Designing a helical minibinder against a DUF7793 domain

This site on a DUF7793 domain-containing protein from Bacteroidota poses a mixed chemical problem. A helix exposes a strip of hydrophobic side chains among polar and charged groups, and a binder has to cover the first while accommodating the second. Every structure and binding outcome here comes from computation, and nothing has been measured.

Target sequence: MRSLELKACHIDLLEGDIAHVHFRDGHLVTPEEVHLMFEAIAAERGGRKVLLLVSVGEGTTMTGEARTYASSPESNAYVAADAIIVRDFSHNLAANVFVRHNKPTRPIQMFGDKASAVEWLTQHHDLIDPHDAHRVRLHRSYVAADQCSGAGRC

Starting binder: NSKKREYIRELAKEFLAFYEDLLRENEARRDDPDVRELRRLANEYRGAIRDYERTGSEAAIQELKRLIKRLNEVQDRIEAQ

In silico complex, binder last:
Amino acid sequence: MRSLELKACHIDLLEGDIAHVHFRDGHLVTPEEVHLMFEAIAAERGGRKVLLLVSVGEGTTMTGEARTYASSPESNAYVAADAIIVRDFSHNLAANVFVRHNKPTRPIQMFGDKASAVEWLTQHHDLIDPHDAHRVRLHRSYVAADQCSGAGRC
Amino acid sequence: NSKKREYIRELAKEFLAFYEDLLRENEARRDDPDVRELRRLANEYRGAIRDYERTGSEAAIQELKRLIKRLNEVQDRIEAQ
Repeated sequence: MRSLELKACHIDLLEGDIAHVHFRDGHLVTPEEVHLMFEAIAAERGGRKVLLLVSVGEGTTMTGEARTYASSPESNAYVAADAIIVRDFSHNLAANVFVRHNKPTRPIQMFGDKASAVEWLTQHHDLIDPHDAHRVRLHRSYVAADQCSGAGRC
Repeated sequence: NSKKREYIRELAKEFLAFYEDLLRENEARRDDPDVRELRRLANEYRGAIRDYERTGSEAAIQELKRLIKRLNEVQDRIEAQ
């Protein structure tokens, strides 16, 4: 199992193309931190999308701008489906705002436990196309003259 | 704690604002039963936010949860049309 440590979160790369992101206790998650998380996962995955399992530490909050970015069309390049573990009302409410208001165009669901979330994510594994990961890398190469589009994303 | 309570308050108000926008977008259909129900639930939800602001109680949280579930259901019906 591959693990990554970022300022805002701990990331475990699990079997079945699942990335488990745990946001640290007492943190304010910003759009830049969401982007850094996506880029770190993509770098380890060779540009392939993941099935994202999200858990949130105690007292951690997320800015509205971070939710907007995480639900944006741009985010669909990184994530094929999200399972959000909700443990208390603040997490449940934030997840409801995300699902209902921001309305990302990919499958997203809330769960009370990790096992149910992983099972649901596995059912969406067909959204991870091995050819898309290869094609995404080739596509970036075709467009790579743009210095802001590669692994060193601006 | 007061940071968590403020976060919940801000999120609850953001959620309410979204449904108020949905009501404005559906003003031409204000007599539709689902739009009427959305308006009723949004009004109840606004009151429940005020109750939570005053009390911070578990009972107020449970009422917010109940109303959010109902709002989600009505939104689904409106968007399916």

The binder uses helices 1 and 3. On helix 1, Ile8, Leu11 and Phe15 lie along the target's strip from Phe89 to Val97. Helix 3 surrounds target Phe89 and then offers polar groups to target Asn96, Arg100 and Lys103. Each variant is made from the best design so far, called the template. Mutations are always in the binder.

Swap in asparagine 72 to histidine and aspartate 76 to histidine, and the binder is predicted to end up weaker. On helix 3, His72 still hydrogen bonds to target Arg100 but loses the bond to target Asn96, while His76 gives up the salt bridge to Arg100. Either loss could be responsible.

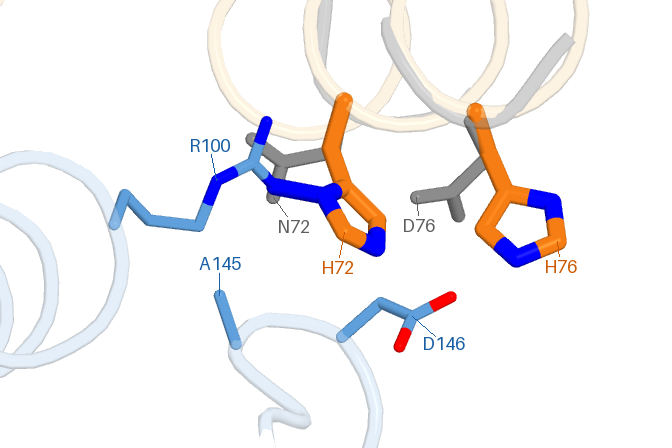
Histidines 72 and 76 with target Arg100, Ala145 and Asp146, the old binder laid onto the new pose; in close-ups, old side chains are gray, new ones orange and target residues blue. The close-ups each come from a single predicted structure, whose polar contacts are dashed; the text counts only contacts that most of the models share.

The lysine 4 to arginine variant is predicted to engage the target about as strongly as the template. Near the start of helix 1, a salt bridge to target Asp88 becomes a glancing contact, suggesting that this bridge contributes little.

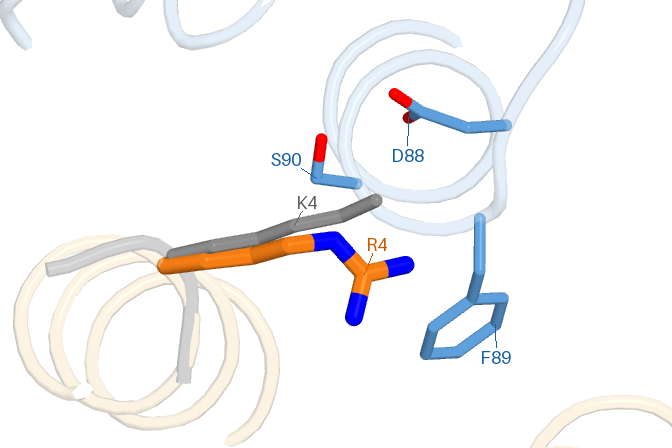
Lysine 4 to arginine, with target Asp88, Phe89 and Ser90.

Leucine 11 to isoleucine with glutamate 79 to arginine produces far looser predicted binding, and the complex cannot be modelled reliably. Leu11 rests on target Leu93 and Ala94, where isoleucine's branch near the backbone may fit poorly. Arg79 also puts a positive charge where glutamate paired with target Lys103, so the cause is ambiguous.

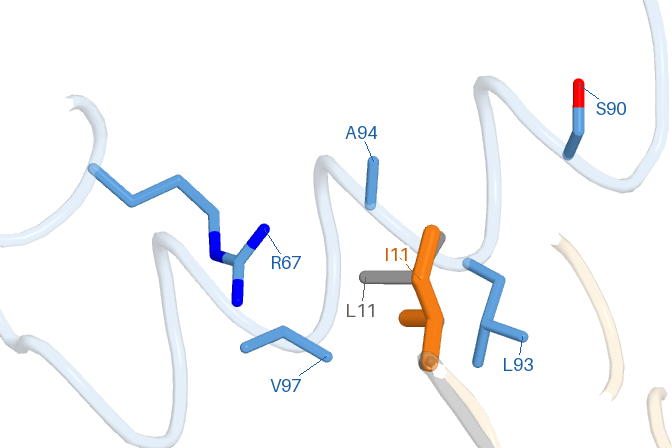
Leucine 11 to isoleucine, laid onto the template's pose, with target Arg67, Ser90, Leu93, Ala94 and Val97.

The next variant has isoleucine 8 to valine and leucine 11 to serine. It is expected to bind far more weakly, with no dependable placement on the target. Ile8 covers target Phe89 and Ser90, so shrinking it along with Leu11 probably strips too much hydrophobic surface from helix 1.

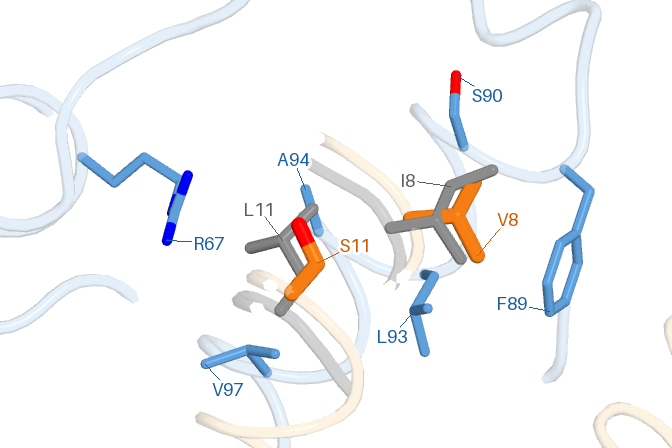
Isoleucine 8 to valine and leucine 11 to serine, with target Arg67, Phe89, Ser90, Leu93, Ala94 and Val97.

With alanine 12 to serine and leucine 64 to methionine, predicted affinity rises. Ser12 only grazes target Leu93, as alanine did, and Met64 takes over leucine's contact with target Phe89. Binder Phe18 gains contact with target Lys103, while Phe15 leaves target Arg100. Flexible methionine may suit the aromatic ring, but the contacts single out neither mutation. Both enter the template.

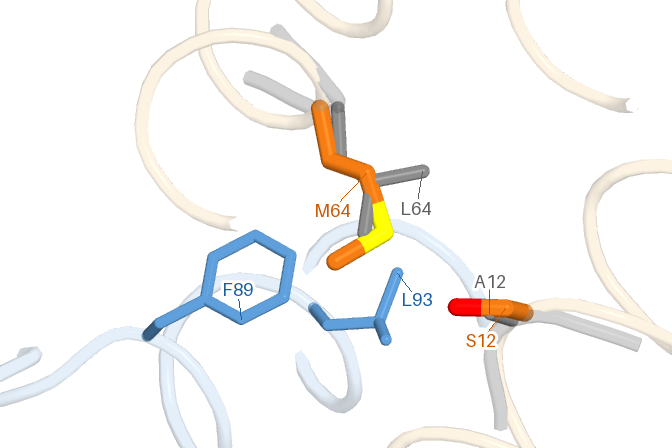
Alanine 12 to serine and leucine 64 to methionine, with target Phe89 and Leu93.

Swap in tyrosine 19 to histidine and glutamate 79 to methionine, and predicted binding stays about level. Position 19 loses a faint contact with target Arg100, and Met79 merely brushes target Lys103. The former salt bridge, at the end of helix 3, looks dispensable.

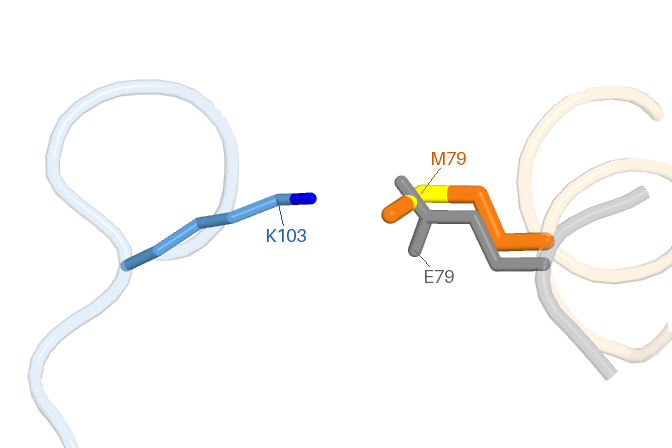
Glutamate 79 to methionine, with target Lys103.

The variant with lysine 65 to glutamate and glutamate 79 to isoleucine is modelled to engage about as strongly as the template. Glu65 still lies against target Phe89, probably through the carbon chain it shares with lysine. Ile79 makes no lasting target contact, so the bridge to Lys103 again seems optional.

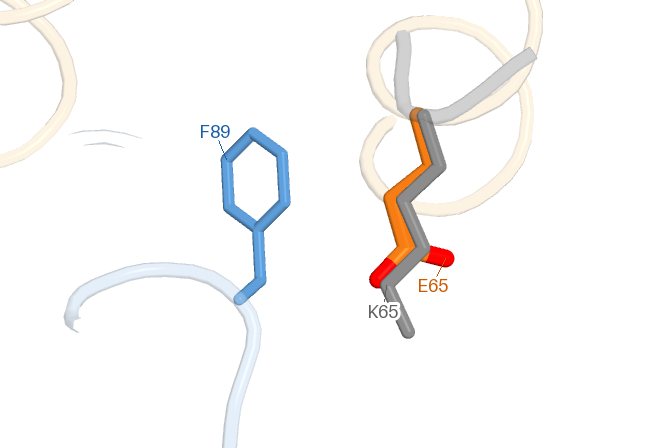
Lysine 65 to glutamate, with target Phe89.

Isoleucine 61 to leucine with asparagine 72 to serine produces much looser predicted binding. Leu61 keeps the contact with target Phe89, but the shorter Ser72 loses the hydrogen bond to target Asn96 and scarcely reaches Arg100. That makes position 72 the likelier cause, though it is not isolated.

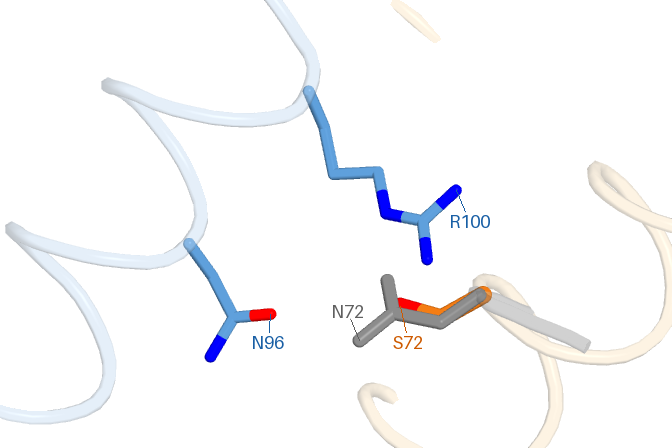
Asparagine 72 to serine, with target Asn96 and Arg100.

Next come lysine 4 to glutamate and glutamate 14 to aspartate. This binder is predicted to bind about as strongly as the template. Glu4 abandons the bridge to target Asp88. Asp14 loses contact with target Val97 and His101 but keeps the salt bridge to target Arg67, suggesting that charge matters more than length there.

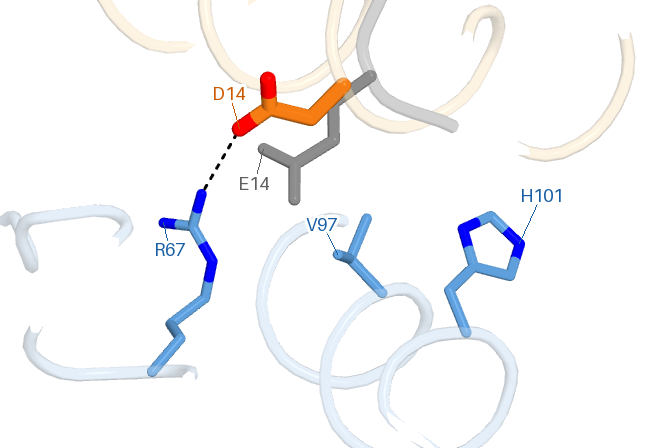
Glutamate 14 to aspartate, with target Arg67, Val97 and His101.

With lysine 4 to arginine, now in the Ser12 and Met64 template, predicted affinity stays about where it was. This time arginine keeps the bridge to target Asp88. Having or lacking that pair seems to make little difference.

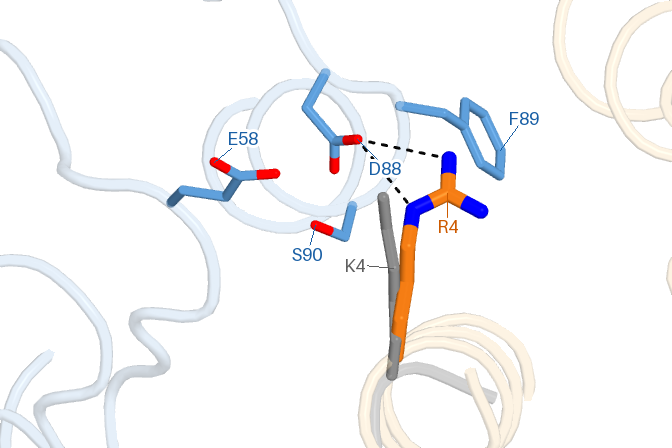
Lysine 4 to arginine, with target Glu58, Asp88, Phe89 and Ser90.

Swap in leucine 11 to phenylalanine and lysine 65 to glutamate, and the binder is predicted to be far weaker, with no trustworthy model of the complex. Glu65 was tolerated in an earlier pair, so suspicion falls on Phe11, whose ring may be too bulky for the space over target Leu93 and Ala94.

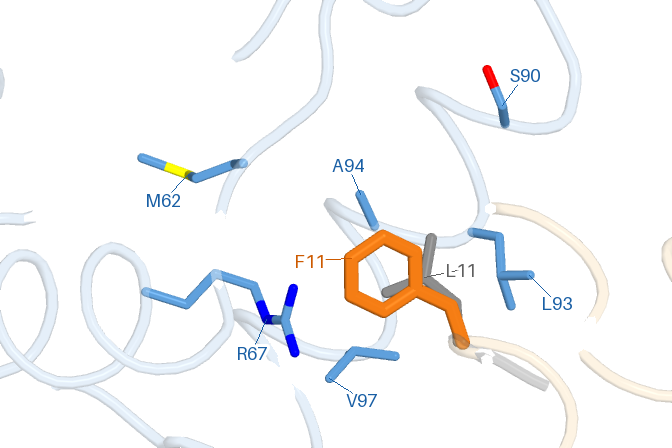
Leucine 11 to phenylalanine, laid onto the template's pose, with target Met62, Arg67, Ser90, Leu93, Ala94 and Val97.

The phenylalanine 15 to methionine variant is predicted to engage the target more strongly. Met15 keeps the contacts with target Leu93 and Val97 and adds His101, perhaps because a flexible chain follows this surface better than a rigid ring. Binder Lys4 also gains a bridge to target Glu58, and binder Gln75 a hydrogen bond to the backbone of target Arg100. Met15 is carried forward.

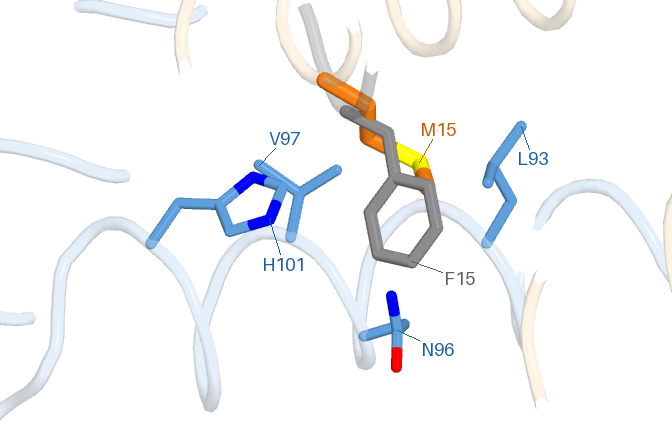
Phenylalanine 15 to methionine, with target Leu93, Asn96, Val97 and His101.

Leucine 11 to threonine with glutamate 79 to isoleucine produces far looser computed binding. Thr11 still meets target Leu93 and Ala94, but with a smaller, partly polar side chain. Ile79 loses target Lys103, and the new contacts of binder Lys4 and Gln75 disappear. Since Ile79 was tolerated before, Thr11 is the more probable cause.

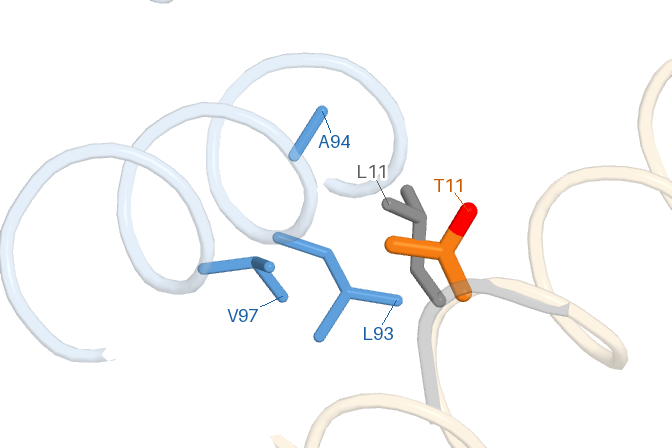
Leucine 11 to threonine, with target Leu93, Ala94 and Val97 and the old binder laid onto the new pose.

Another variant combines methionine 15 to isoleucine and asparagine 72 to tyrosine. It is expected to bind much more weakly. Ile15 holds target Val97 but loses Leu93 and His101, while Tyr72 leans on target Asn96 without asparagine's hydrogen bond. Both changes could contribute.

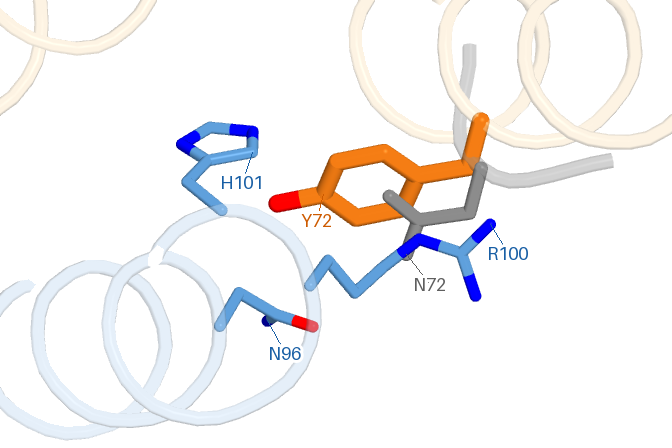
Asparagine 72 to tyrosine, with target Asn96, Arg100 and His101.

With serine 12 to alanine, predicted affinity falls sharply. This reversion shows that Ser12 matters in the current template, yet either residue only skims target Leu93. Binder Gln75 loses its bond to the backbone of target Arg100, hinting at a shift in fit, but the local contacts do not explain the drop.

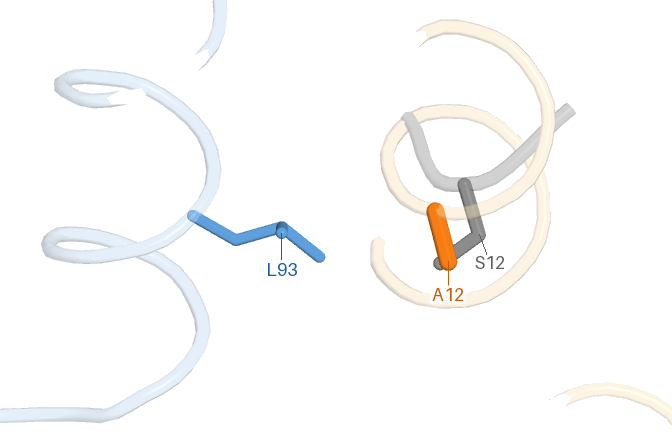
Serine 12 to alanine, with target Leu93.

Swap in phenylalanine 18 to tyrosine and isoleucine 68 to valine, and the binder is predicted to end up stronger. Tyr18 stays against target His101 and adds a hydrogen bond to Lys103, a natural partner for its hydroxyl. Val68 withdraws from target Phe89 and lightly touches Leu93 and Asn96. The new bond is a plausible reason, but neither mutation is tested alone. Both join the template.

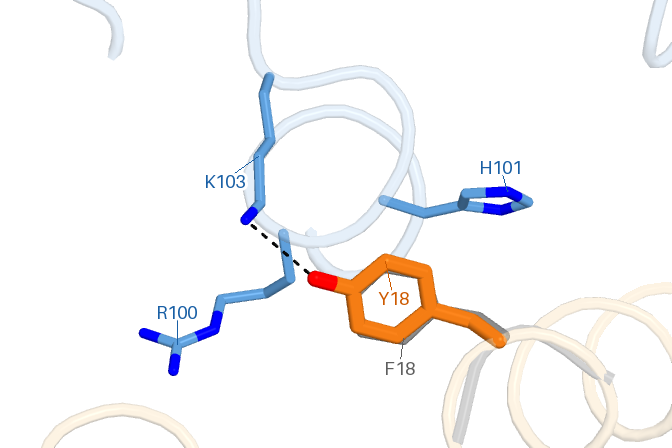
Phenylalanine 18 to tyrosine, with target Arg100, His101 and Lys103.

The variant with serine 12 to threonine and glutamate 14 to arginine is predicted to engage far less strongly, and its position on the target is uncertain. Arg14 replaces the acidic partner of target Arg67 with a like charge, which probably repels it. Thr12 also adds a branch at a sensitive position near target Leu93.

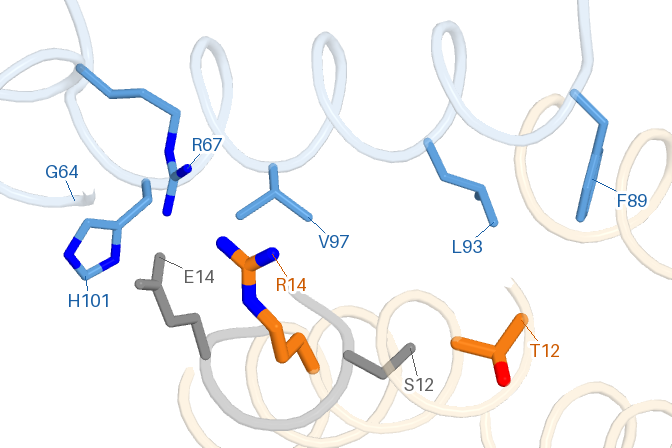
Serine 12 to threonine and glutamate 14 to arginine, with target Gly64, Arg67, Phe89, Leu93, Val97 and His101.

Valine 68 to asparagine produces far looser predicted binding. Asn68 makes only light contacts with target Phe89, Leu93 and Asn96, and binder Gln75 loses its bond to the backbone of target Arg100. A polar amide may be costly in a largely hydrophobic spot that accepts isoleucine or valine.

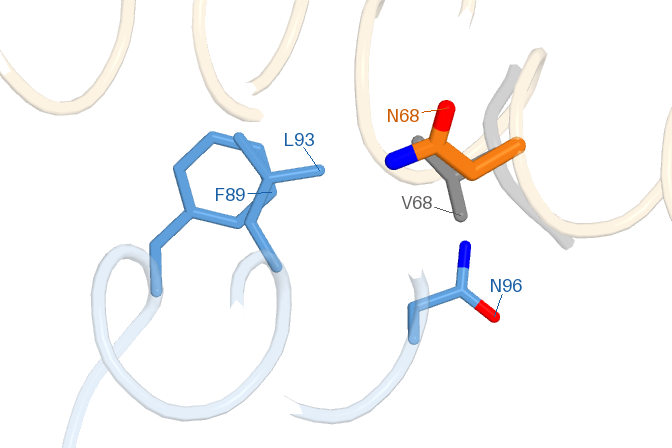
Valine 68 to asparagine, with target Phe89, Leu93 and Asn96.

The best design carries Ser12, Met15, Tyr18, Met64 and Val68. It is predicted to bind far better than the starting binder, with a confidently modelled interface.

Final binder: NSKKREYIRELSKEMLAYYEDLLRENEARRDDPDVRELRRLANEYRGAIRDYERTGSEAAIQEMKRLVKRLNEVQDRIEAQ

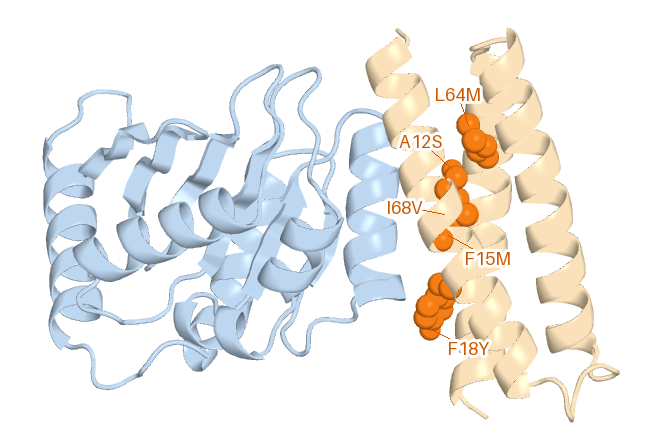
The final complex, with the target pale blue, the binder pale orange and side chains that differ from the start as orange spheres.

The predictions favor a closely fitted hydrophobic center. Binder Leu11 covers target Leu93 and Ala94, and every variant replacing it fares far worse, though each carries a second mutation. Binder Ile8, Ile61 and Met64 surround target Phe89. Position 68 favors a nonpolar side chain over asparagine, and position 12 favors serine over alanine for unclear reasons. Methionine is preferred at 15, although it shows no steady target contact in the final model.

Around that center, the predictions favor an acid at binder position 14 facing target Arg67, Tyr18 reaching target His101 and Lys103, and Asn72, Gln75 and Asp76 meeting target Asn96 and Arg100. Binder positions 4, 65 and 79 appear more forgiving. The changes to avoid are a different size or shape at 11, a positive charge at 14, a polar group at 68, and replacements at 72 that give up the hydrogen bond to target Asn96.